Biochemist: The target is a bacterial protein containing the N-terminal TPP-binding domain of thiamine pyrophosphate enzymes. Its sequence is: MSEWADDIFNVLIEAGVRQVAYVPDMGHKRLIERCNADERMTAVLLTTEEEGVALLAGAWLGGERGVLLMQSSGIGNCINMFSLTRSCELPLLMLVTMRGQWREFNPWQKPMGRNAKKLLTTAGFDVEVVSKPGAAAETVAEAAEGVFKNNCRTAVLLHQKLTPKKTFGK

The starting design is a 69-residue minibinder: PRYKELVEELRRYGRRSSKARDYARQVLEAMAEEGKLTPRKARRAVETVDMLQDSGYLIARFMRGLARQ

Here is the predicted structure of the unmutated complex.
């Protein structure tokens, strides 16, 4: 069980987040489960991550706060779509579970994992990195404040070592 | 309400980008008339839909987030 995911869930609720857009992802499994189980959250399953950029732009203009969940490869699926939020001056909060960083055996994940921060910075995002579970809640809370109160676009990158591996005997 | 019916049509016809844009504008006008959106938010929403005009299903996603449907 990912305690940092439960902490993040509580932070999102307290920040007034009511819509969560996601593509299924093992790194966000616990957070996705919490969002689907809580009646205060509208959790929206996407086909591709760029759909979430459009959905949450709509949420914001409709008066609701939202968050987009993805793994690092999803950044590549959104690059062009990030122009929407920039051109229309809309905020966006993303939580990205990183691949290609640590004990990654799938070579497909390495190019995006290595370049994620650079690509997001080029697209105009503030980027925050979480390397320890104990920093996750505070980092997400600060990101949400900047996004929803100061109209920022912020991606919180959750280091791959935060993602649980096998749990023996469970 | 009339906007919920329009949202369902938009979802159904999302691949027809010319119709999706028109339906989205009708939904936004209806929401503004019903007091669900301020005139400023409605104008910003139309501008955003205009940016998406080549992708009917992205317009449908935008409108689902806005109308929670």
């Amino acid at each position: 069980m990912s305690e940092w995911a439960d902490d993040i869930f509580n932070v999102l609720i307290e920040a007034g987040v009511r819509q969560v857009a996601y593509v299924p992802d093992m790194g966000h499994k616990r957070l996705i489960e919490r969002c689907n189980a809580d009646e205060r959250m509208t959790a929206v399953l996407l086909t591709t991550e760029e759909e979430g950029v459009a959905l949450l732009a709509g949420a914001w203009l409709g008066g609701e706060r939202g968050v987009l969940l993805m793994q690092s490869s999803g950044i590549g699926n959104c690059i062009n779509m990030f122009s929407l939020t920039r051109s229309c001056e809309l905020p966006l909060l993303m939580l990205v579970t990183m691949r290609g960083q640590w004990r990654e055996f799938n070579p497909w994940q390495k190019p995006m994992g290595r370049n994620a921060k650079k690509l997001l910075t080029t697209a105009g995002f503030d980027v925050e990195v979480v390397s320890k579970p104990g920093a996750a809640a505070e980092t997400v809370a600060e990101a949400a404040e900047g996004v929803f109160k100061n109209n920022c676009r912020t991606a919180v990158l959750l280091h791959q070592k935060l993602t649980p591996k096998k749990t023996f005997g469970k | 309400p009339r906007y919920k019916e329009l949202v369902e049509e938009l979802r159904r016809y999302g691949r027809r980008s010319s119709k999706a844009r028109d339906y989205a504008r009708q939904v936004l006008e209806a929401m503004a008339e019903e007091g669900k959106l301020t005139p400023r938010k409605a104008r910003r929403a139309v501008e955003t839909v205009d940016m998406l005009q080549d992708s009917g299903y992205l317009i449908a996603r935008f409108m689902r987030g806005l109308a929670r449907q």

Where does it sit?

Structural biologist: Its third and fourth helices lie against a mostly helical site. The target offers nonpolar surface at Ala54, Gly58, Leu61, Met81, Leu84 and Cys88, along with acidic Glu50, Glu51, Glu64 and Glu89. All structures and binding outcomes here are computed predictions, with no measurements behind them.

Biochemist: Round one changes binder Lys41 to Tyr, Arg44 to Tyr and Tyr57 to Lys. What happens?

Structural biologist: The modelled interaction gets weaker. Both new tyrosines rest against target Leu61, and Lys57 gains a salt bridge to target Glu51. However, Arg44's hydrogen bonds to the target backbone at Cys88 and Glu89 disappear, which may outweigh those additions.

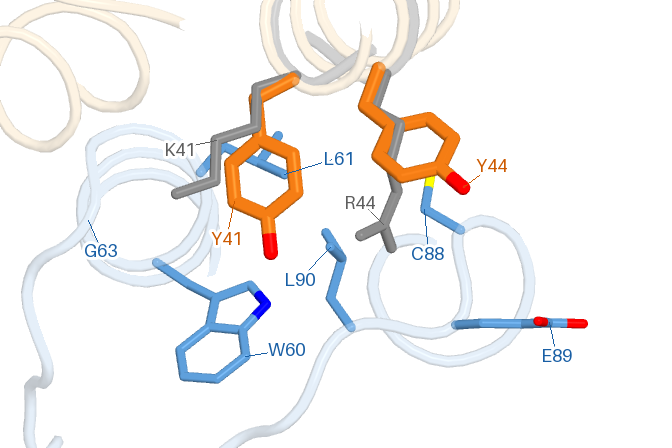
Arg44 to Tyr and Lys41 to Tyr, with old side chains gray, new ones orange, and target residues including Leu61, Cys88 and Glu89 blue. The close-ups each come from a single predicted structure, whose polar contacts are dashed; the text counts only contacts that most of the models share.

Biochemist: Back on the starting design, what about Leu37 to Ile and Leu58 to Val?

Structural biologist: A predicted loss. In helix 4, Leu58 touches target Glu50, Glu51, Ala54 and Met81, whereas valine reaches only Met81, probably leaving that space underfilled. Binder loop residue 37 also loses its faint contact.

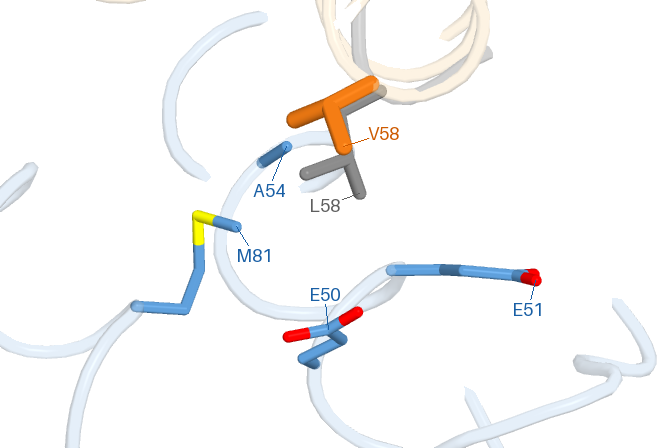
Leu58 to Val beside target Glu50, Glu51, Ala54 and Met81.

Biochemist: And Met51 to Asn, Leu52 to Trp and Tyr57 to Lys?

Structural biologist: The predicted effect is strongly negative. Asn51 gives up methionine's packing against target Ser87 and Cys88, and binder Arg44 loses its contacts. Although Trp52 additionally reaches target Ala54 and Lys57 pairs with target Glu51, the bulky ring or shorter asparagine may unseat helix 3.

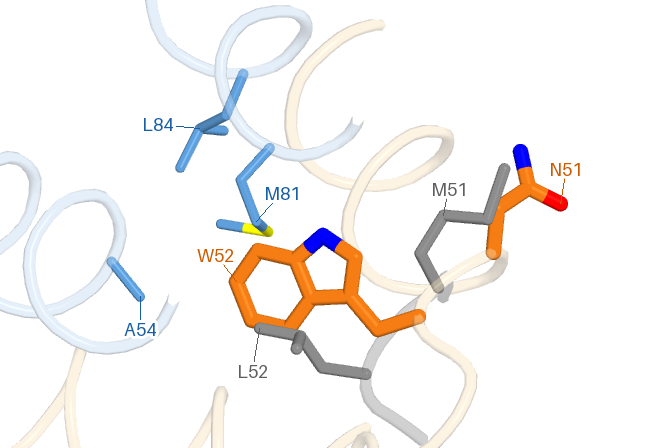
Leu52 to Trp and Met51 to Asn near target Ala54, Met81 and Leu84, with the old binder overlaid on the new pose.

Biochemist: What comes of Leu52 to Ile, Arg61 to Met and Leu66 to Glu?

Structural biologist: A large predicted loss, with no reliable placement of the binder. Beforehand, Arg61 forms a salt bridge with target Glu51 and a hydrogen bond to target Leu45's backbone, while Leu66 covers target Gly58. Methionine cannot make those bonds and glutamate is costly to bury, so either could contribute.

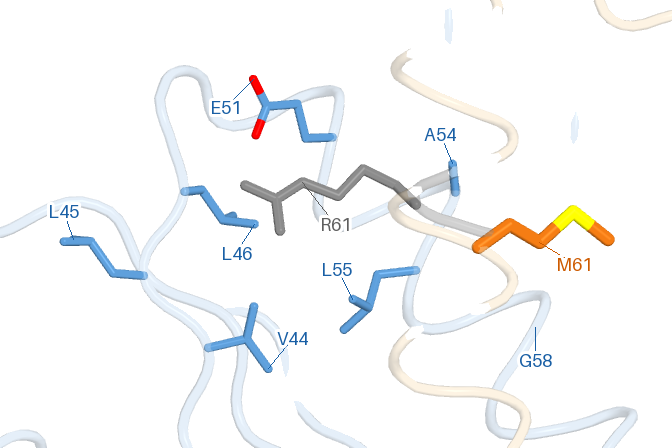
Arg61 to Met near target Leu45, Glu51 and Leu55, with the variant overlaid on the earlier pose.

Biochemist: Round five tries Leu37 to Asn and Arg68 to Gln. How does it fare?

Structural biologist: The modelled interaction becomes much weaker. Near the binder's end, Gln68 touches target Gln19 and Thr42 but lacks arginine's hydrogen bond to Thr42 and salt bridge to target Glu64. Losing positive charge there may matter, though Asn37, still only grazing the target, could share the blame.

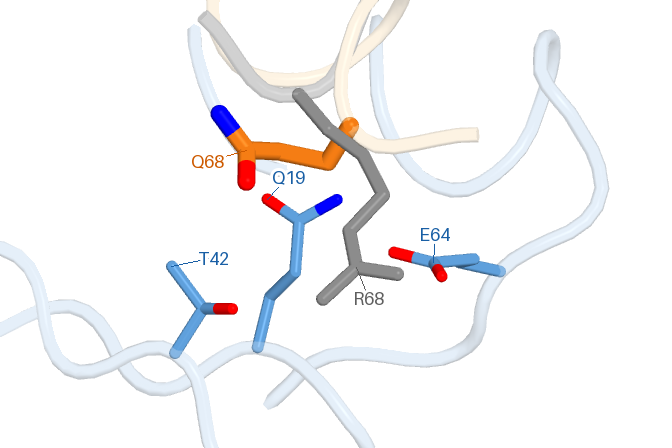
Arg68 to Gln beside target Gln19, Thr42 and Glu64.

Biochemist: How about Leu37 to Asp, Arg61 to Met and Arg68 to Ile?

Structural biologist: The predicted effect is negative. Met61 still lies against target Glu51 and Leu55 but makes no polar bonds, Ile68 merely brushes target Glu64, and Asp37 has no lasting contact. Removing both arginines plausibly suits this acidic surface poorly.

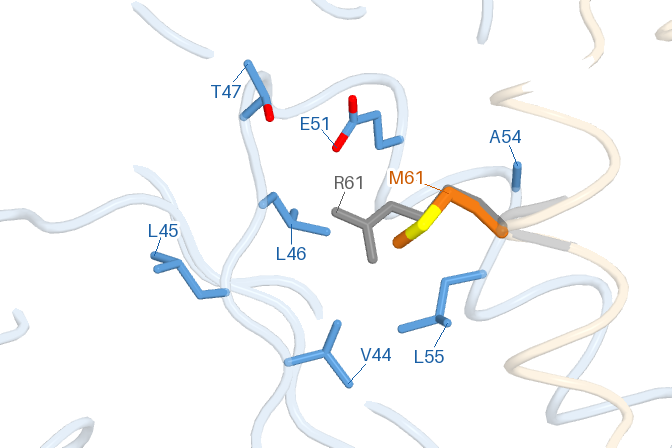
Arg61 to Met among target Leu45, Glu51 and Leu55.

Biochemist: And Lys41 to Leu, Leu66 to Gln and Arg68 to Ile?

Structural biologist: Predicted binding falls sharply. No dependable pose emerges, so the new contacts are unknown. The old ones suggest a cost to putting a polar group over target Gly58 while removing the charge beside target Glu64.

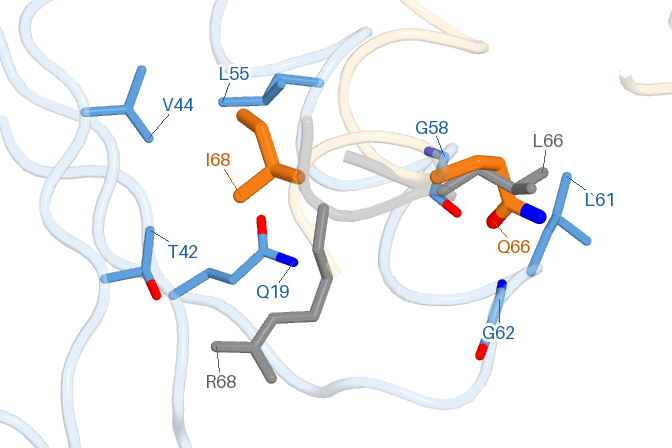
Arg68 to Ile and Leu66 to Gln near target Gln19, Thr42, Gly58 and Leu61.

Biochemist: What do Leu37 to Ala and Lys41 to Glu do?

Structural biologist: The modelled interaction is essentially unchanged, so the starting design remains the running best. Both original residues only skim the target around Leu61. Ala37 loses that touch and Glu41 stays marginal, suggesting neither position contributes much directly.

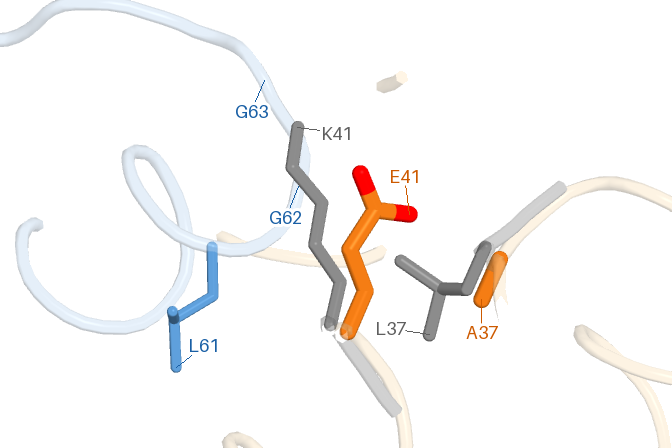
Lys41 to Glu and Leu37 to Ala beside target Leu61, Gly62 and Gly63.

Biochemist: Round nine combines Leu37 to Glu, Lys41 to Glu and Ala45 to Val. The result?

Structural biologist: A predicted loss. Glu37 makes no stable contact and Glu41 hardly any. Val45 presses more closely on target Leu61, but binder Thr48 leaves target Cys88. Perhaps branched valine, a poorer helix former than alanine, disturbs helix 3, though its effect isn't isolated.

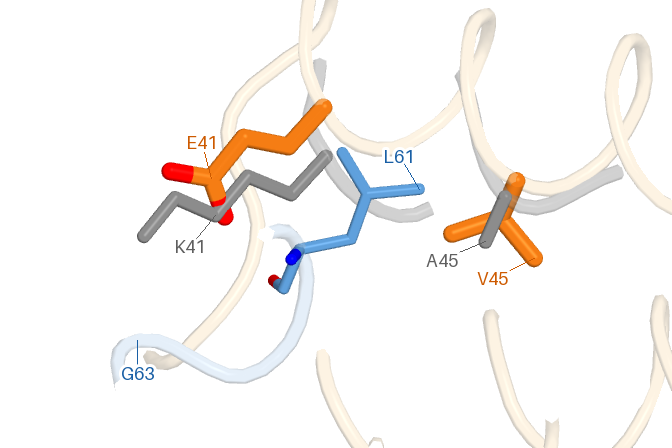
Lys41 to Glu and Ala45 to Val near target Leu61 and Gly63.

Biochemist: What about Lys41 to Arg and Glu47 to Lys?

Structural biologist: The modelled interaction gets stronger, making this the running best. Arg41 remains peripheral, but Lys47 donates a hydrogen bond to target Ser87's backbone, where glutamate had no steady contact. That bond and the added positive charge may both help.

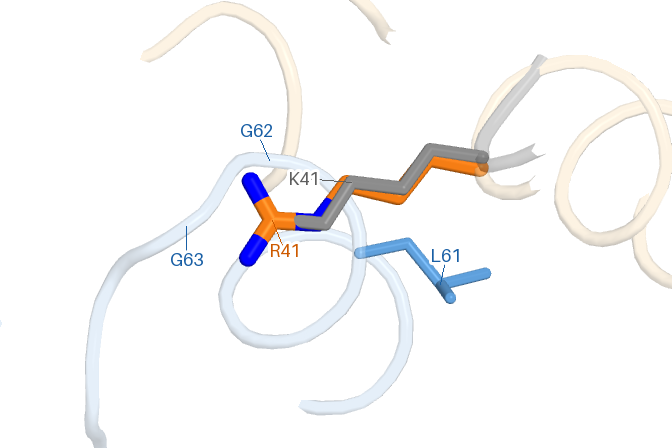
Lys41 to Arg beside target Leu61, Gly62 and Gly63.

Biochemist: On that design, what follows from Ala32 to Leu, Met51 to Glu and Arg68 to Lys?

Structural biologist: A predicted gain, and all three substitutions carry forward. Binder Glu51 keeps methionine's contact with target Cys88 and adds target Leu84, presumably through its aliphatic stem. Lys68 trades arginine's Thr42 hydrogen bond and Glu64 salt bridge for a bond to the target backbone at Gly62, keeping a positive side chain against Glu64. Leu32, in helix 2, stays off the interface.

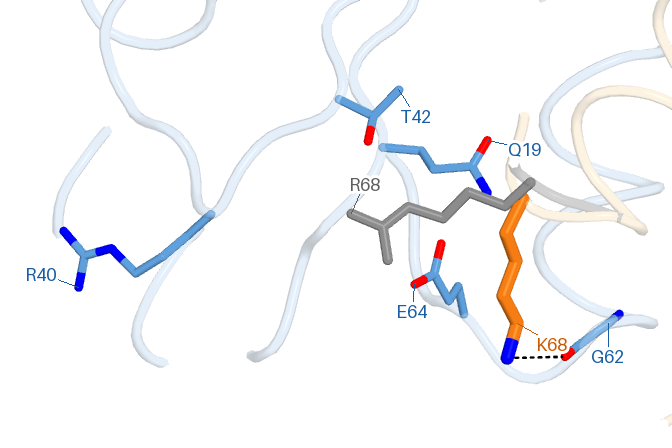
Arg68 to Lys among target Gln19, Thr42, Gly62 and Glu64.

Biochemist: And Arg11 to Ser, Val46 to Leu and Tyr57 to Val?

Structural biologist: The predicted effect is positive, and this becomes the running best. The contacts don't readily explain it. Binder positions 11 and 46 have no steady target contact, and Val57 loses tyrosine's hydrogen bond to target Glu50 and most of its packing against target Glu51. Binder Arg61 does newly reach target Leu46.

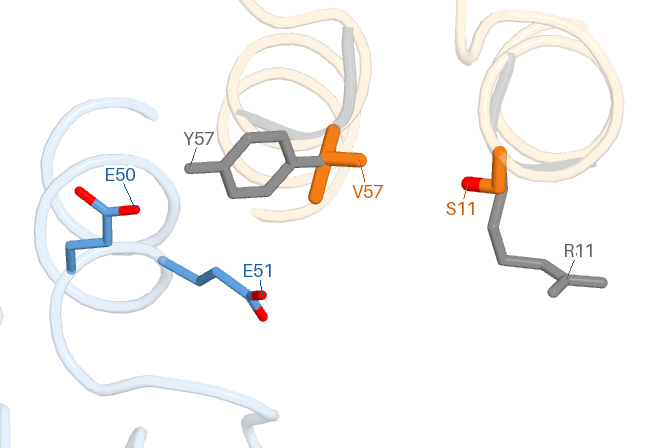
Tyr57 to Val and Arg11 to Ser, shown with target Glu50 and Glu51.

Biochemist: Round thirteen brings Arg61 to Met, Phe62 to Gln and Gly65 to Tyr. What happens?

Structural biologist: The modelled interaction gets far weaker, with no trustworthy pose. In the running best, Phe62 covers target Ala54, Ala57, Gly58 and Leu61, and Gly65's backbone bonds to target Gln19. Glutamine probably suits that nonpolar patch poorly, tyrosine may crowd the close approach, and methionine cannot supply Arg61's polar bonds.

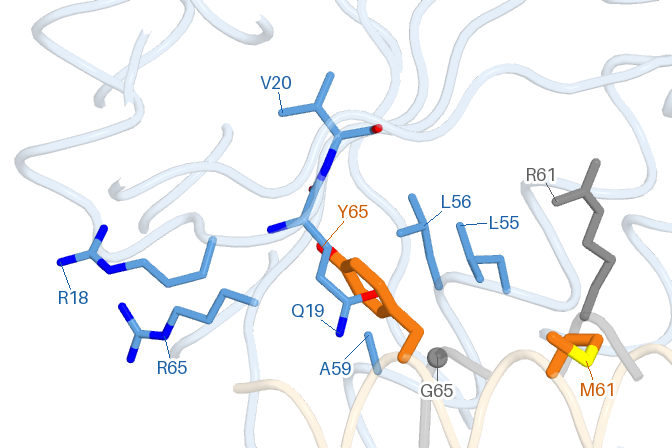
Arg61 to Met and Gly65 to Tyr near target Gln19, Leu55 and Ala59, with the variant overlaid on the earlier pose.

Biochemist: Returning to the running best, what of Arg41 to Lys, Thr48 to Ala and Leu66 to Ala?

Structural biologist: A large predicted loss. Lys41 settles against target Leu61, but Ala48 scarcely reaches threonine's partners, target Leu84 and Cys88. Ala66 keeps its backbone bond and packing with target Gly58 while losing target Leu61 and Gly62. Both helices seem to give up useful packing.

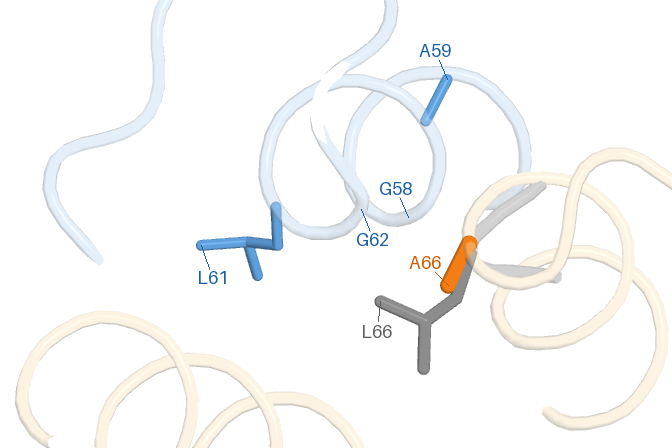
Leu66 to Ala beside target Gly58, Leu61 and Gly62.

Biochemist: And Arg41 to Met with Leu66 to Ser?

Structural biologist: The predicted effect is strongly negative. Met41 leans on target Leu61, but Ser66, like alanine, falls short of target Leu61 and Gly62. Binder Lys68 also loses its hydrogen bond. Since binder position 41 is peripheral, I suspect the missing leucine, though it never changes alone.

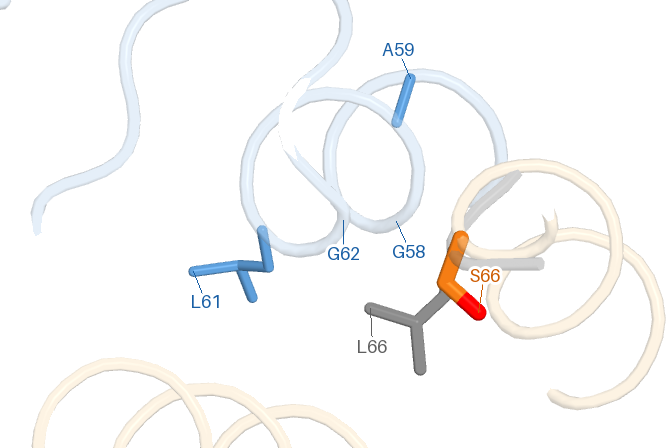
Leu66 to Ser beside target Gly58, Leu61 and Gly62.

Biochemist: How do Ala45 to Ser, Val57 to Ala and Phe62 to Val fare?

Structural biologist: The modelled interaction weakens. Val62 retains only target Ala54 from the patch that phenylalanine covers. Ser45 still grazes target Leu61 and Ala57 loses an already faint contact, so the missing ring is the likeliest cause.

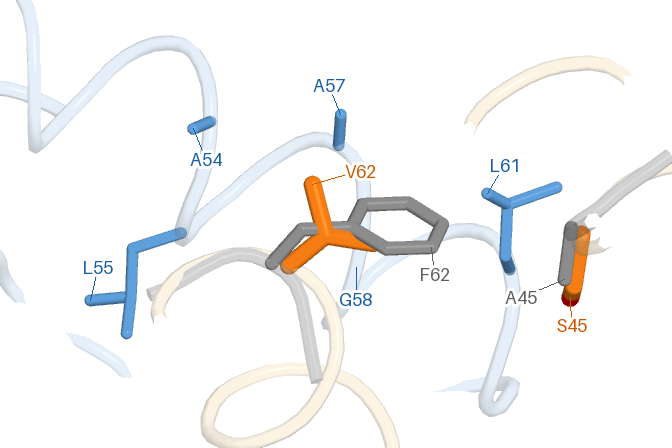
Phe62 to Val and Ala45 to Ser near target Ala54, Ala57, Gly58 and Leu61.

Biochemist: Which design is best overall?

Structural biologist: The one from round twelve, whose predicted binding is far stronger than the start's. It carries Ser11, Leu32, Arg41, Leu46, Lys47, Glu51, Val57 and Lys68: PRYKELVEELSRYGRRSSKARDYARQVLEAMLEEGKLTPRRARRALKTVDELQDSGVLIARFMRGLAKQ

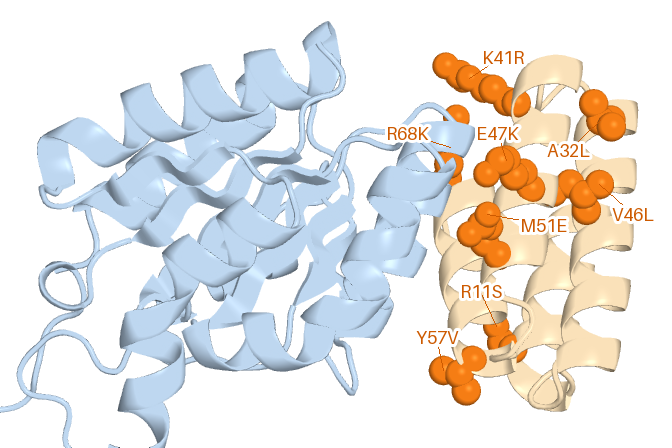
The final complex, with the target pale blue, the binder pale orange and side chains that differ from the start as orange spheres.

Biochemist: So what does this target want from a binder?

Structural biologist: Substitutions come in groups here, so individual roles are inferred. The predictions favor substantial nonpolar side chains on helix 4: Leu58 against target Ala54 and Met81, and Phe62 and Leu66 over the surface around target Gly58. They also favor binder Arg61 pairing with target Glu51, a small Gly65, and a positive residue at 68 beside target Glu64.

On helix 3, they favor Arg44 and Lys47 donating hydrogen bonds to the target backbone from Ser87 to Glu89. Binder Thr48, Leu52 and a long side chain at 51, such as glutamate, cover target Met81, Leu84 and Cys88. Binder positions 37, 41 and 57 appear less demanding.

The predictions disfavor shrinking binder residues 58, 62 or 66, making 62 or 66 polar, and removing positive charge at 44, 61 or 68, even when new contacts appear elsewhere.